Substitutions in a nanobody against TusB

The target was sulfurtransferase complex subunit TusB from Moritella: MLHIIKSSPFSKNTFIDSLAYLNDGDAVIFIQDAVVITASQHKYAKILQDLTSQISIYTLSEDLKARGLKCILGKQVSYSEFVNLTTVHLQTQTWN

The starting nanobody, numbered sequentially along its chain, was: EVQLVESGGGLVQPGGSLTLSCAASGSISSVLLMAWYRQAPGKKRELVAGIFSNGIIEYADSVKGRFTISRDNAKNSVYLQMNSLRAEDTAVYYCAVIYFKPRRRTHWGQGTLVTVSS

Predicted structure:
Amino acid sequence: MLHIIKSSPFSKNTFIDSLAYLNDGDAVIFIQDAVVITASQHKYAKILQDLTSQISIYTLSEDLKARGLKCILGKQVSYSEFVNLTTVHLQTQTWN
Amino acid sequence: EVQLVESGGGLVQPGGSLTLSCAASGSISSVLLMAWYRQAPGKKRELVAGIFSNGIIEYADSVKGRFTISRDNAKNSVYLQMNSLRAEDTAVYYCAVIYFKPRRRTHWGQGTLVTVSS
């Protein structure tokens, strides 16, 4: 399953809530305001860095660019790569 | 495989308090997150509180200031102190342990019922 996280972890607990539901082979992509988690040093940065060794963590390049942010954690992907991720995984779950 | 046993649920009046306990029967050496979730009738299971391996604590907005999560590493146990209980806190409460590993990451307890009713 691909988990699509849309909200900043600093405004909502949706990413933290999702952690219990990550199954084997699942991936996470941060889009919209959620891309900030991959672009700054914050209290979750070490946890997120360690998680990248265990699960595939992606962040949307277009949303980073639109917000003037640079990716420092996880793997940056284009919109076309994001579309491909939605076809590789049988199911998607959106977290608003 | 770890087993989680919740206890401490019951019937309580609004404004009352309860303490939930979760005892883990196996190793928690690779724990990423120990958490309490709850599921009210007709709702999805939602995060209530969590304590990360690095000591970070998070609460759902609806319980912040009323609930306190803690852990006792010597007893492999997690606690949820629930104060100023409200009718909307009525739910089955589940302990969860999320391991830092690539497979079989999340383990759930069987749940303990909390009913807040006058």
């Amino acid at each position: 399953m691909l988990h699509i996280i849309k909200s900043s972890p600093f405004s909502k607990n949706t990413f933290i809530d999702s952690l219990a539901y990550l199954n084997d082979g699942d991936a996470v992509i941060f889009i919209q305001d959620a891309v900030v988690i991959t672009a700054s040093q914050h209290k979750y940065a070490k946890i997120l860095q360690d998680l990248t060794s265990q699960i595939s963590i992606y962040t949307l390049s277009e949303d980073l660019k639109a917000r003037g942010l640079k990716c420092i954690l996880g793997k940056q992907v284009s919109y076309s790569e994001f579309v491909n991720l939605t076809t590789v995984h049988l199911q998607t779950q959106t977290w608003n | 495989e770890v087993q989680l046993v919740e206890s401490g649920g019951g019937l309580v009046q609004p404004g009352g308090s309860l303490t939930l306990s979760c005892a883990a029967s196996g190793s928690i050496s690779s724990v990423l997150l120990m958490a309490w979730y709850r599921q009210a009738p007709g709702k999805k299971r939602e995060l209530v509180a969590g304590i990360f391996s690095n000591g970070i604590i998070e609460y759902a907005d609806s319980v912040k200031g009323r609930f306190t999560i803690s852990r006792d590493n010597a007893k492999n146990s997690v606690y949820l102190q629930m104060n100023s209980l409200r009718a909307e806190d009525t739910a089955v409460y589940y302990c969860a342990v999320i391991y830092f590993k690539p497979r079989r990451r999340t383990h759930w307890g069987q749940g303990t019922l909390v009913t807040v009713s006058s």

All structures and outcomes were computed rather than measured, with each effect judged by comparing how the predicted interfaces scored.

1. The first mutant changed I to E at position 98, in the binder's CDR3, and predicted binding was greatly reduced. I98 had rested against target A20, whereas the mutant could not be placed reliably on the target. A likely reason is that glutamate pays heavily for leaving water, and the methyl group of an alanine offers its charge nothing in return.

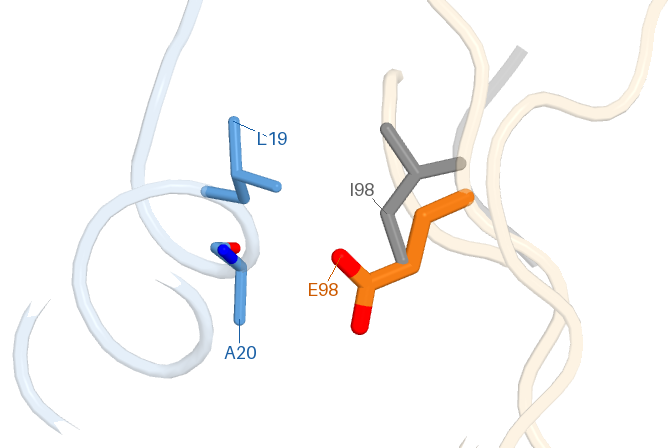
I to E at position 98, with the old side chain in gray, the new one in orange, and target L19 and A20 in blue. In every panel, a dashed line is a polar contact in that particular model; the discussion ignores those that don't recur across predictions.

2. F to L at position 52 in CDR2, together with R to L at position 104 in CDR3, was predicted to improve binding. F52 had touched target I16, L19 and I47; L52 kept both isoleucines and exchanged L19 for Y44. Position 104 gave up a backbone hydrogen bond to target D24 and settled against L22 and L51. Binder L32 also reached target I47, and binder N54 bonded to the backbone of target K43. Both leucines plausibly suited their nonpolar surroundings, though neither could be credited alone. Both were carried forward.

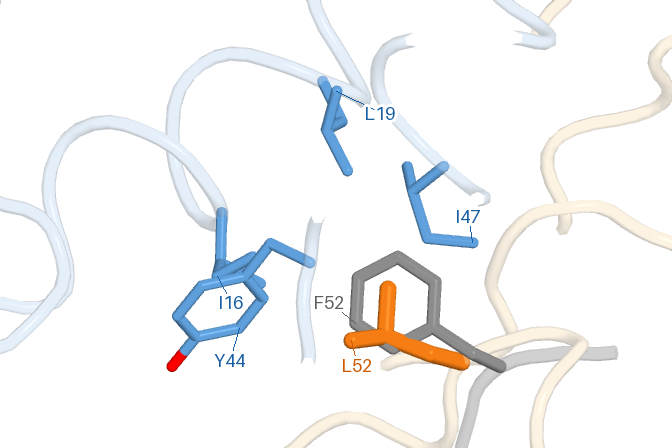
F to L at position 52, with target I16, L19, Y44 and I47.

3. Changing T to Y at position 106, in CDR3, was predicted to be severely damaging. T106 had lain against target A20 and hydrogen-bonded to its backbone, and with tyrosine no trustworthy complex emerged. Both residues carry a hydroxyl, but tyrosine holds it at the far end of a ring, probably too far out for so close an approach.

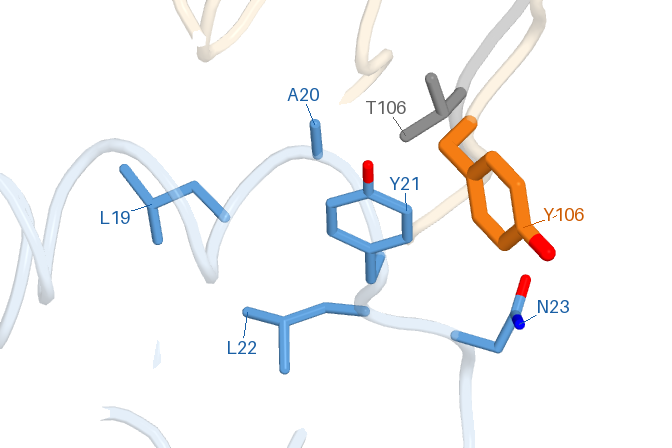
T to Y at position 106, with the target stretch from L19 to N23.

4. With R to Y at position 103, in CDR3, predicted binding was essentially unchanged. Tyrosine still touched target D24 but could not reproduce the arginine's salt bridge, and binder F100 lost contact with target L51 and Q54. The charge pair apparently added little, as is common where water competes for both partners. R103 was retained.

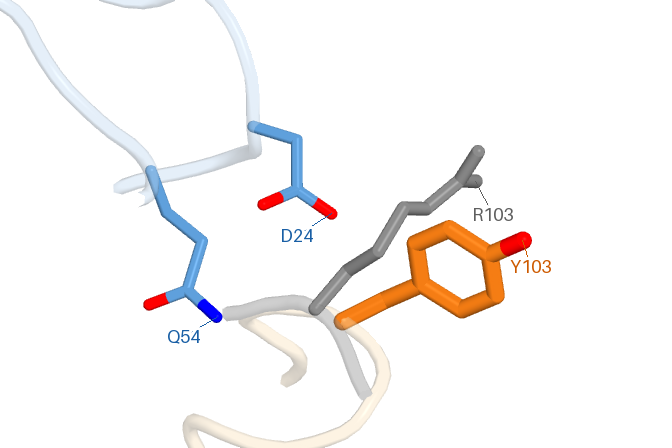
R to Y at position 103, with target D24 and Q54.

5. The substitution Y to L at position 59, in CDR2, was predicted to be tolerated. This residue hydrogen-bonded to target N13 through its own backbone, and leucine did the same. A main-chain bond can survive a change of side chain, which probably explains the similar result. With nothing gained, Y59 stayed.

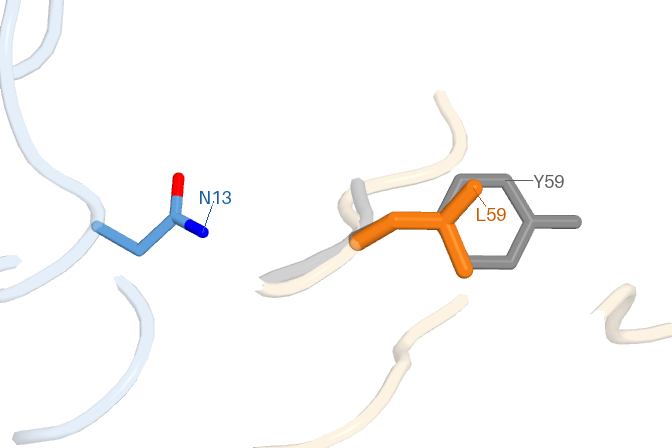
Y to L at position 59, with target N13.

6. A mutant with T to I at position 106 was inferior by the score to the best design so far. Isoleucine kept the contact with target A20 but lost the hydrogen bond to its backbone. Binder framework residue Y37 also lost its bond to the backbone of target D17 and its contact with Y21. Since isoleucine branches as threonine does, the missing hydroxyl, the added bulk or both were the likely cause.

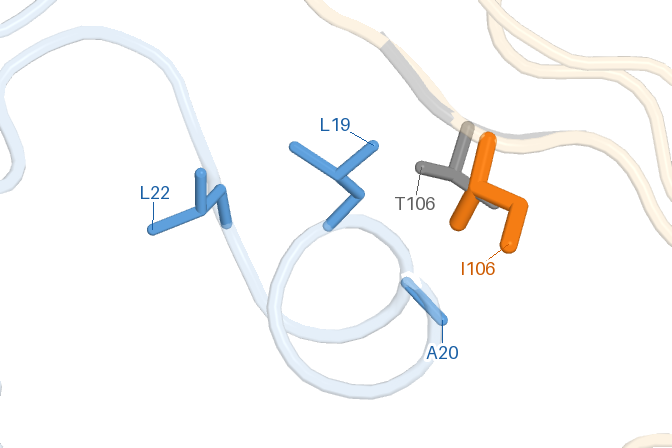
T to I at position 106, with target L19, A20 and L22.

7. Two CDR2 substitutions, L to R at position 52 and N to D at position 54, were predicted to impair binding severely. L52 had sat among target I16, Y44 and I47, and N54 had bonded to the backbone of target K43. The mutant had no dependable placement to inspect. Pushing a long, charged arginine into that hydrophobic patch was a plausible cause, but the aspartate's share could not be separated.

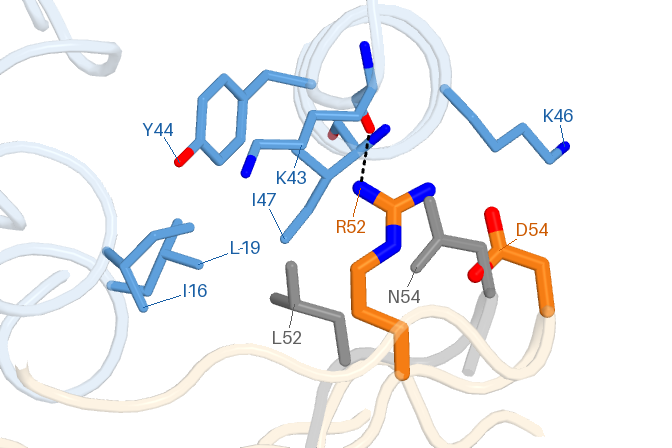
L to R at position 52 and N to D at position 54, with target I16, K43, Y44 and I47.

8. After E to L at position 58, in CDR2, predicted binding was about the same. Glutamate had formed a salt bridge with target K43 and a hydrogen bond with Y44; leucine leaned instead on target N13 and I16. Binder Y37 gained a bond to target D17, while binder L47 and F100 lost some packing. Gains and losses may have cancelled, and the salt bridge appeared replaceable. The substitution was not adopted.

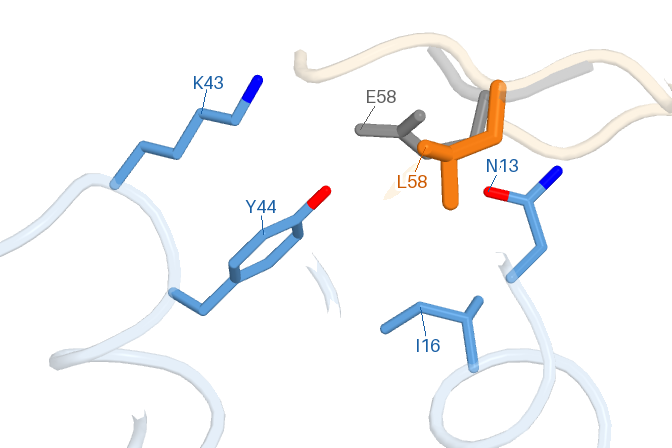
E to L at position 58, with target N13, I16, K43 and Y44.

9. Combining L to N at position 33 in CDR1 with L to I at position 104 in CDR3 reduced predicted binding. L33 had covered target I16 and L19, whereas asparagine made no lasting contact. I104 left target L51 but touched L22, N23, Q54 and I55, and its backbone bonded to D24. Losing hydrophobic cover at position 33 may have outweighed those additions, although neither substitution was isolated.

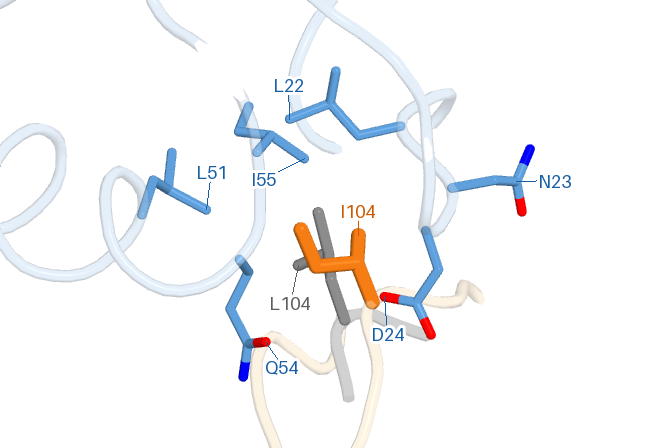
L to I at position 104, with target L22, N23, D24, L51, Q54 and I55.

10. The change of L to K at position 104 was predicted to be tolerated. Leucine's contacts with target L22 and L51 disappeared, and lysine found no consistent partner. That such a loss cost so little suggested that position 104 was permissive. It also hinted, without proving it, that the second mutant had owed more to position 52. L104 remained in place.

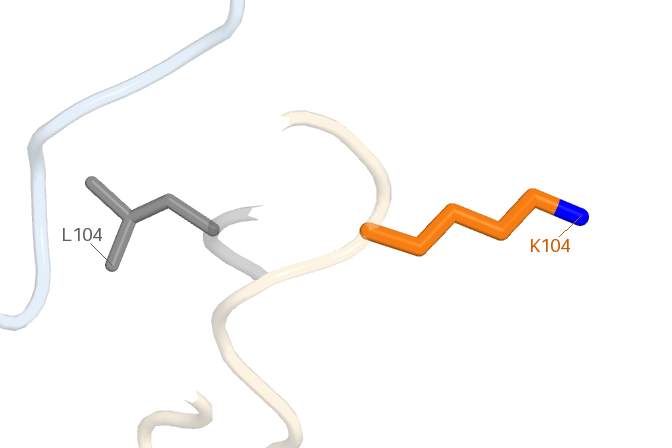
L to K at position 104, with the old binder laid onto the new pose and no target residue near enough to draw.

11. Y to Q at position 59 and T to L at position 106 together gave a mutant that was inferior by the score. Q59 no longer held target N13. L106 touched target A20 without bonding to its backbone, and binder Y37 lost its bond to the backbone of target D17. The resemblance to the I106 mutant pointed toward position 106, though glutamine may have contributed.

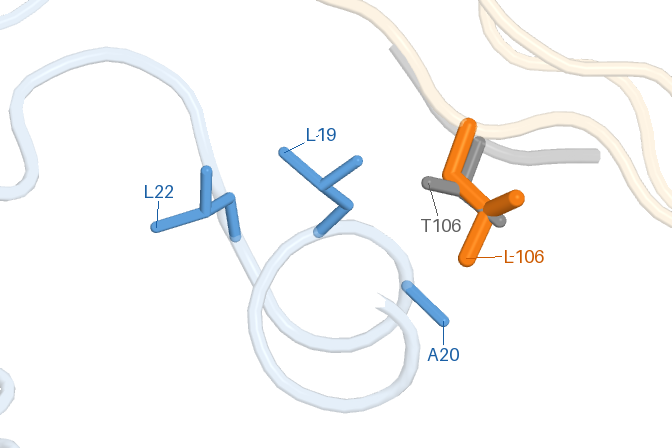
T to L at position 106, with target L19, A20 and L22.

12. Predicted binding was sharply reduced by L to Y at position 52. Tyrosine kept the contacts with target I16, Y44 and I47 and added L19, while binder Y37 lost target Y21. These contacts did not explain so large a drop. The ring may have crowded the patch or buried its hydroxyl without a partner; touching more residues need not mean fitting better.

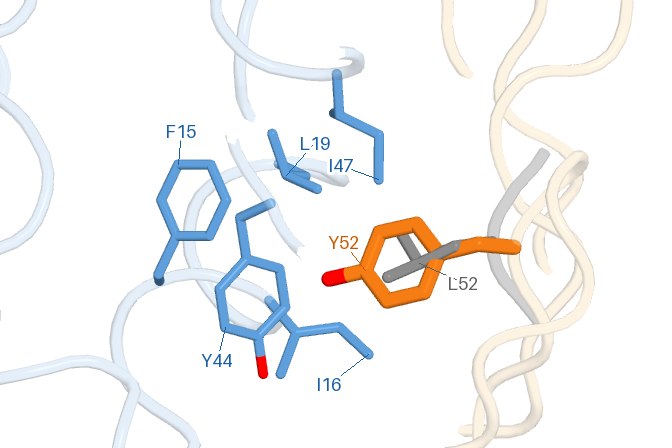
L to Y at position 52, with target F15, I16, L19, Y44 and I47.

13. The substitution F to I at position 100, in CDR3, was predicted to be advantageous. Like phenylalanine, isoleucine lay against target D50, L51 and Q54 and hydrogen-bonded to Q54 through its backbone. Elsewhere, the backbone of binder R45 gained a bond to target Y21. The local contacts gave no clear explanation, but the smaller side chain may have let the nanobody sit more comfortably. I100 joined the best design so far.

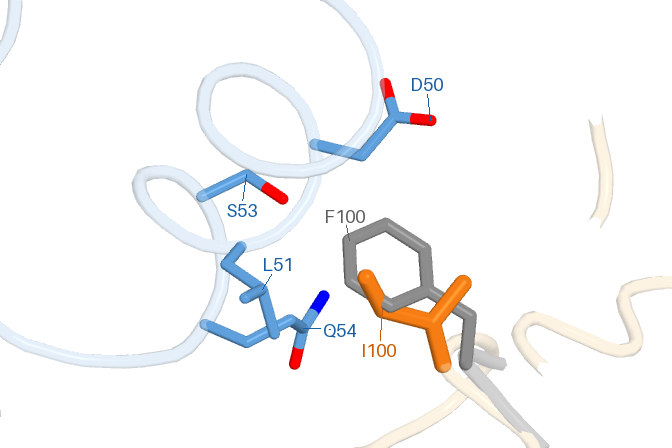
F to I at position 100, with target D50, L51, S53 and Q54.

14. With E to H at position 58, predicted binding was improved. The salt bridge to target K43 was lost, but histidine fitted against target P9, N13, I16 and Y44 and hydrogen-bonded to N13 and Y44. Binder Y37 gained a bond to target D17 and binder I56 reached Y44, while the recent bond from binder R45 disappeared. The compact polar ring seemed to combine the packing that leucine had offered here with glutamate's hold on Y44. H58 was carried forward.

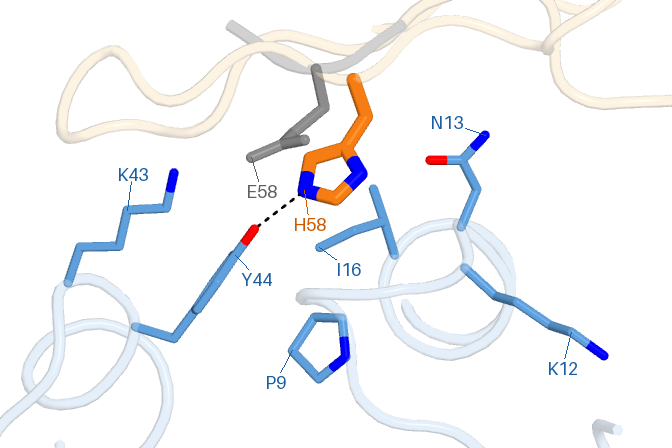
E to H at position 58, with target P9, N13, I16, K43 and Y44.

15. Changing S to A at position 53, in CDR2, left predicted binding effectively unchanged. Serine had only grazed target I47, and alanine made no persistent contact. The hydroxyl therefore seemed to contribute little at this edge of the interface. S53 was kept.

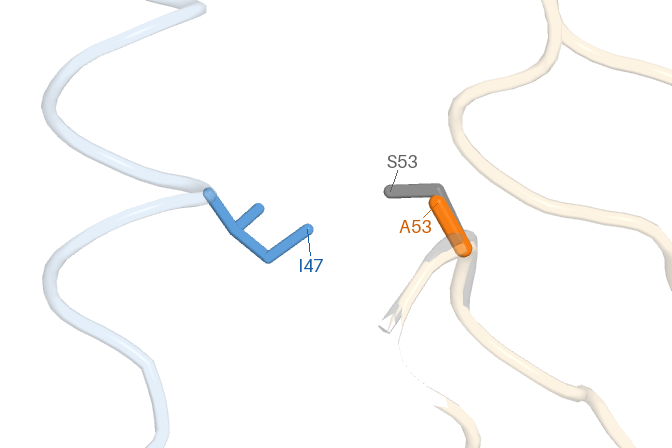
S to A at position 53, with target I47.

16. The pairing of S to V at position 53 with H to Y at position 58 was predicted to be strongly damaging. V53 did not engage the target. Y58 kept its contact and hydrogen bond with target N13 but lost P9, I16 and Y44, and binder L32, L33 and I56 each lost some packing. Tyrosine was perhaps too long for the space histidine had filled, although valine could also have disturbed the loop.

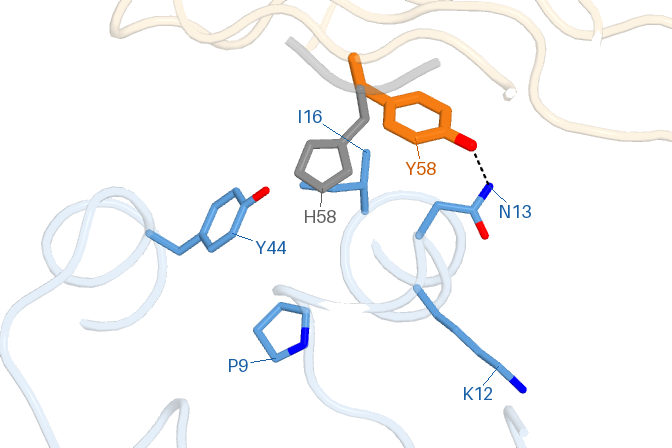
H to Y at position 58, with target P9, N13, I16 and Y44.

17. A mutant carrying L to I at position 52 and T to F at position 106 was far inferior by the score. Its position on the target was too uncertain to say what became of the packing of L52 against target I16, Y44 and I47, or of the bond from T106 to target A20. The result echoed tyrosine at position 106 and suggested that a ring did not fit there, leaving the effect of I52 unknown.

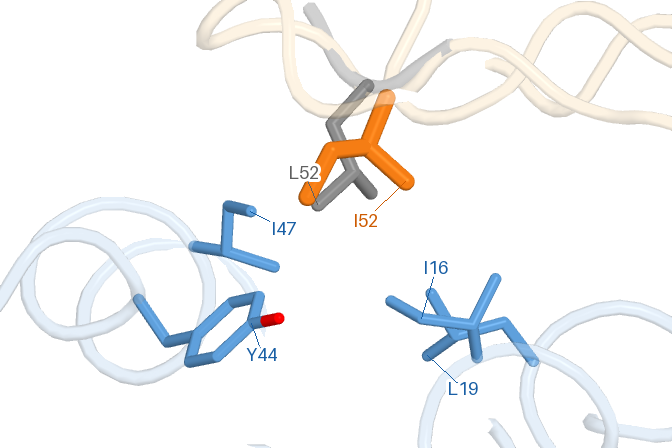
L to I at position 52, with target I16, L19, Y44 and I47.

18. N to T at position 54, in CDR2, was predicted to be tolerated. Threonine gave up asparagine's hydrogen bond to the backbone of target K43, kept the contact with I47 and added K46. A little extra packing may have offset the lost bond. The best design so far retained N54.

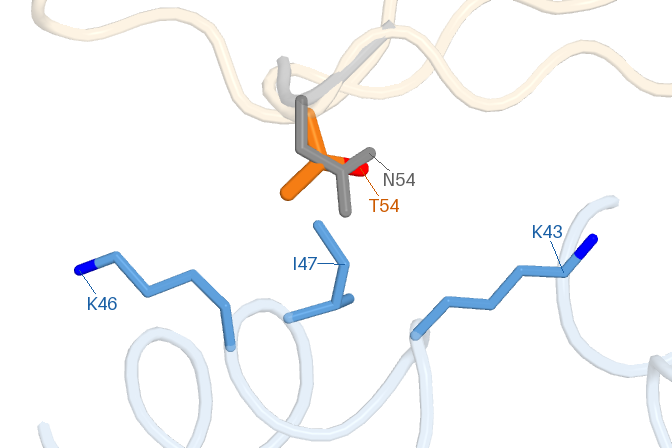
N to T at position 54, with target K43, K46 and I47.

19. Two CDR3 substitutions, I to Y at position 98 and T to W at position 106, were predicted to impair binding greatly. Both original residues had rested on target A20. Y98 contacted target L19 instead, W106 only brushed L19 and A20, and binder Y37 lost its hydrogen bonding to target D17. New contacts from binder L52 and L104 did not compensate. The large rings probably prevented a close approach to the helix around A20, though their separate effects were unresolved.

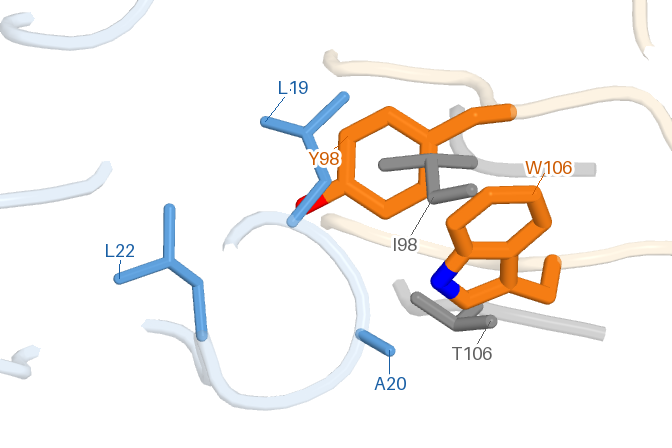
I to Y at position 98 and T to W at position 106, with target L19, A20 and L22.

The best design overall was mutant 14, which was far superior by the score to the starting nanobody. It carried F to L at position 52, E to H at position 58, F to I at position 100 and R to L at position 104.

Its sequence was: EVQLVESGGGLVQPGGSLTLSCAASGSISSVLLMAWYRQAPGKKRELVAGILSNGIIHYADSVKGRFTISRDNAKNSVYLQMNSLRAEDTAVYYCAVIYIKPRLRTHWGQGTLVTVSS

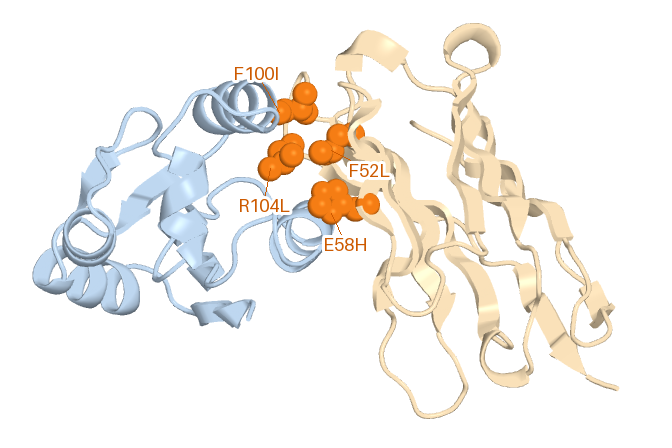
The whole final complex, with the target in pale blue, the binder in pale orange and the side chains that differ from the start as orange spheres.

The predictions favored a binder that covered the hydrophobic helical surface of target I16, L19, Y44, I47 and L51 with medium-sized aliphatic side chains, supplied here by binder L32, L33, L52 and I100. Leucine was much preferred to tyrosine at position 52, and isoleucine was preferred to phenylalanine at position 100. At position 58 they favored histidine, which could both pack and hydrogen-bond between target N13 and Y44. Around target A20 they favored keeping binder I98 and T106, the latter small and able to bond to the target backbone. Binder framework residues Y37 and W108 also covered this area, but were never varied.

Binder positions 53, 54, 59, 103 and 104 each accepted a single substitution with little predicted effect, and the salt bridges to target D24 and K43 each appeared dispensable. The clearest things to avoid were a negative charge at position 98, tyrosine at position 52 and a larger residue in place of T106. On the weaker evidence of paired substitutions, the predictions also disfavored arginine at position 52, asparagine at position 33 and tyrosine at positions 58 and 98.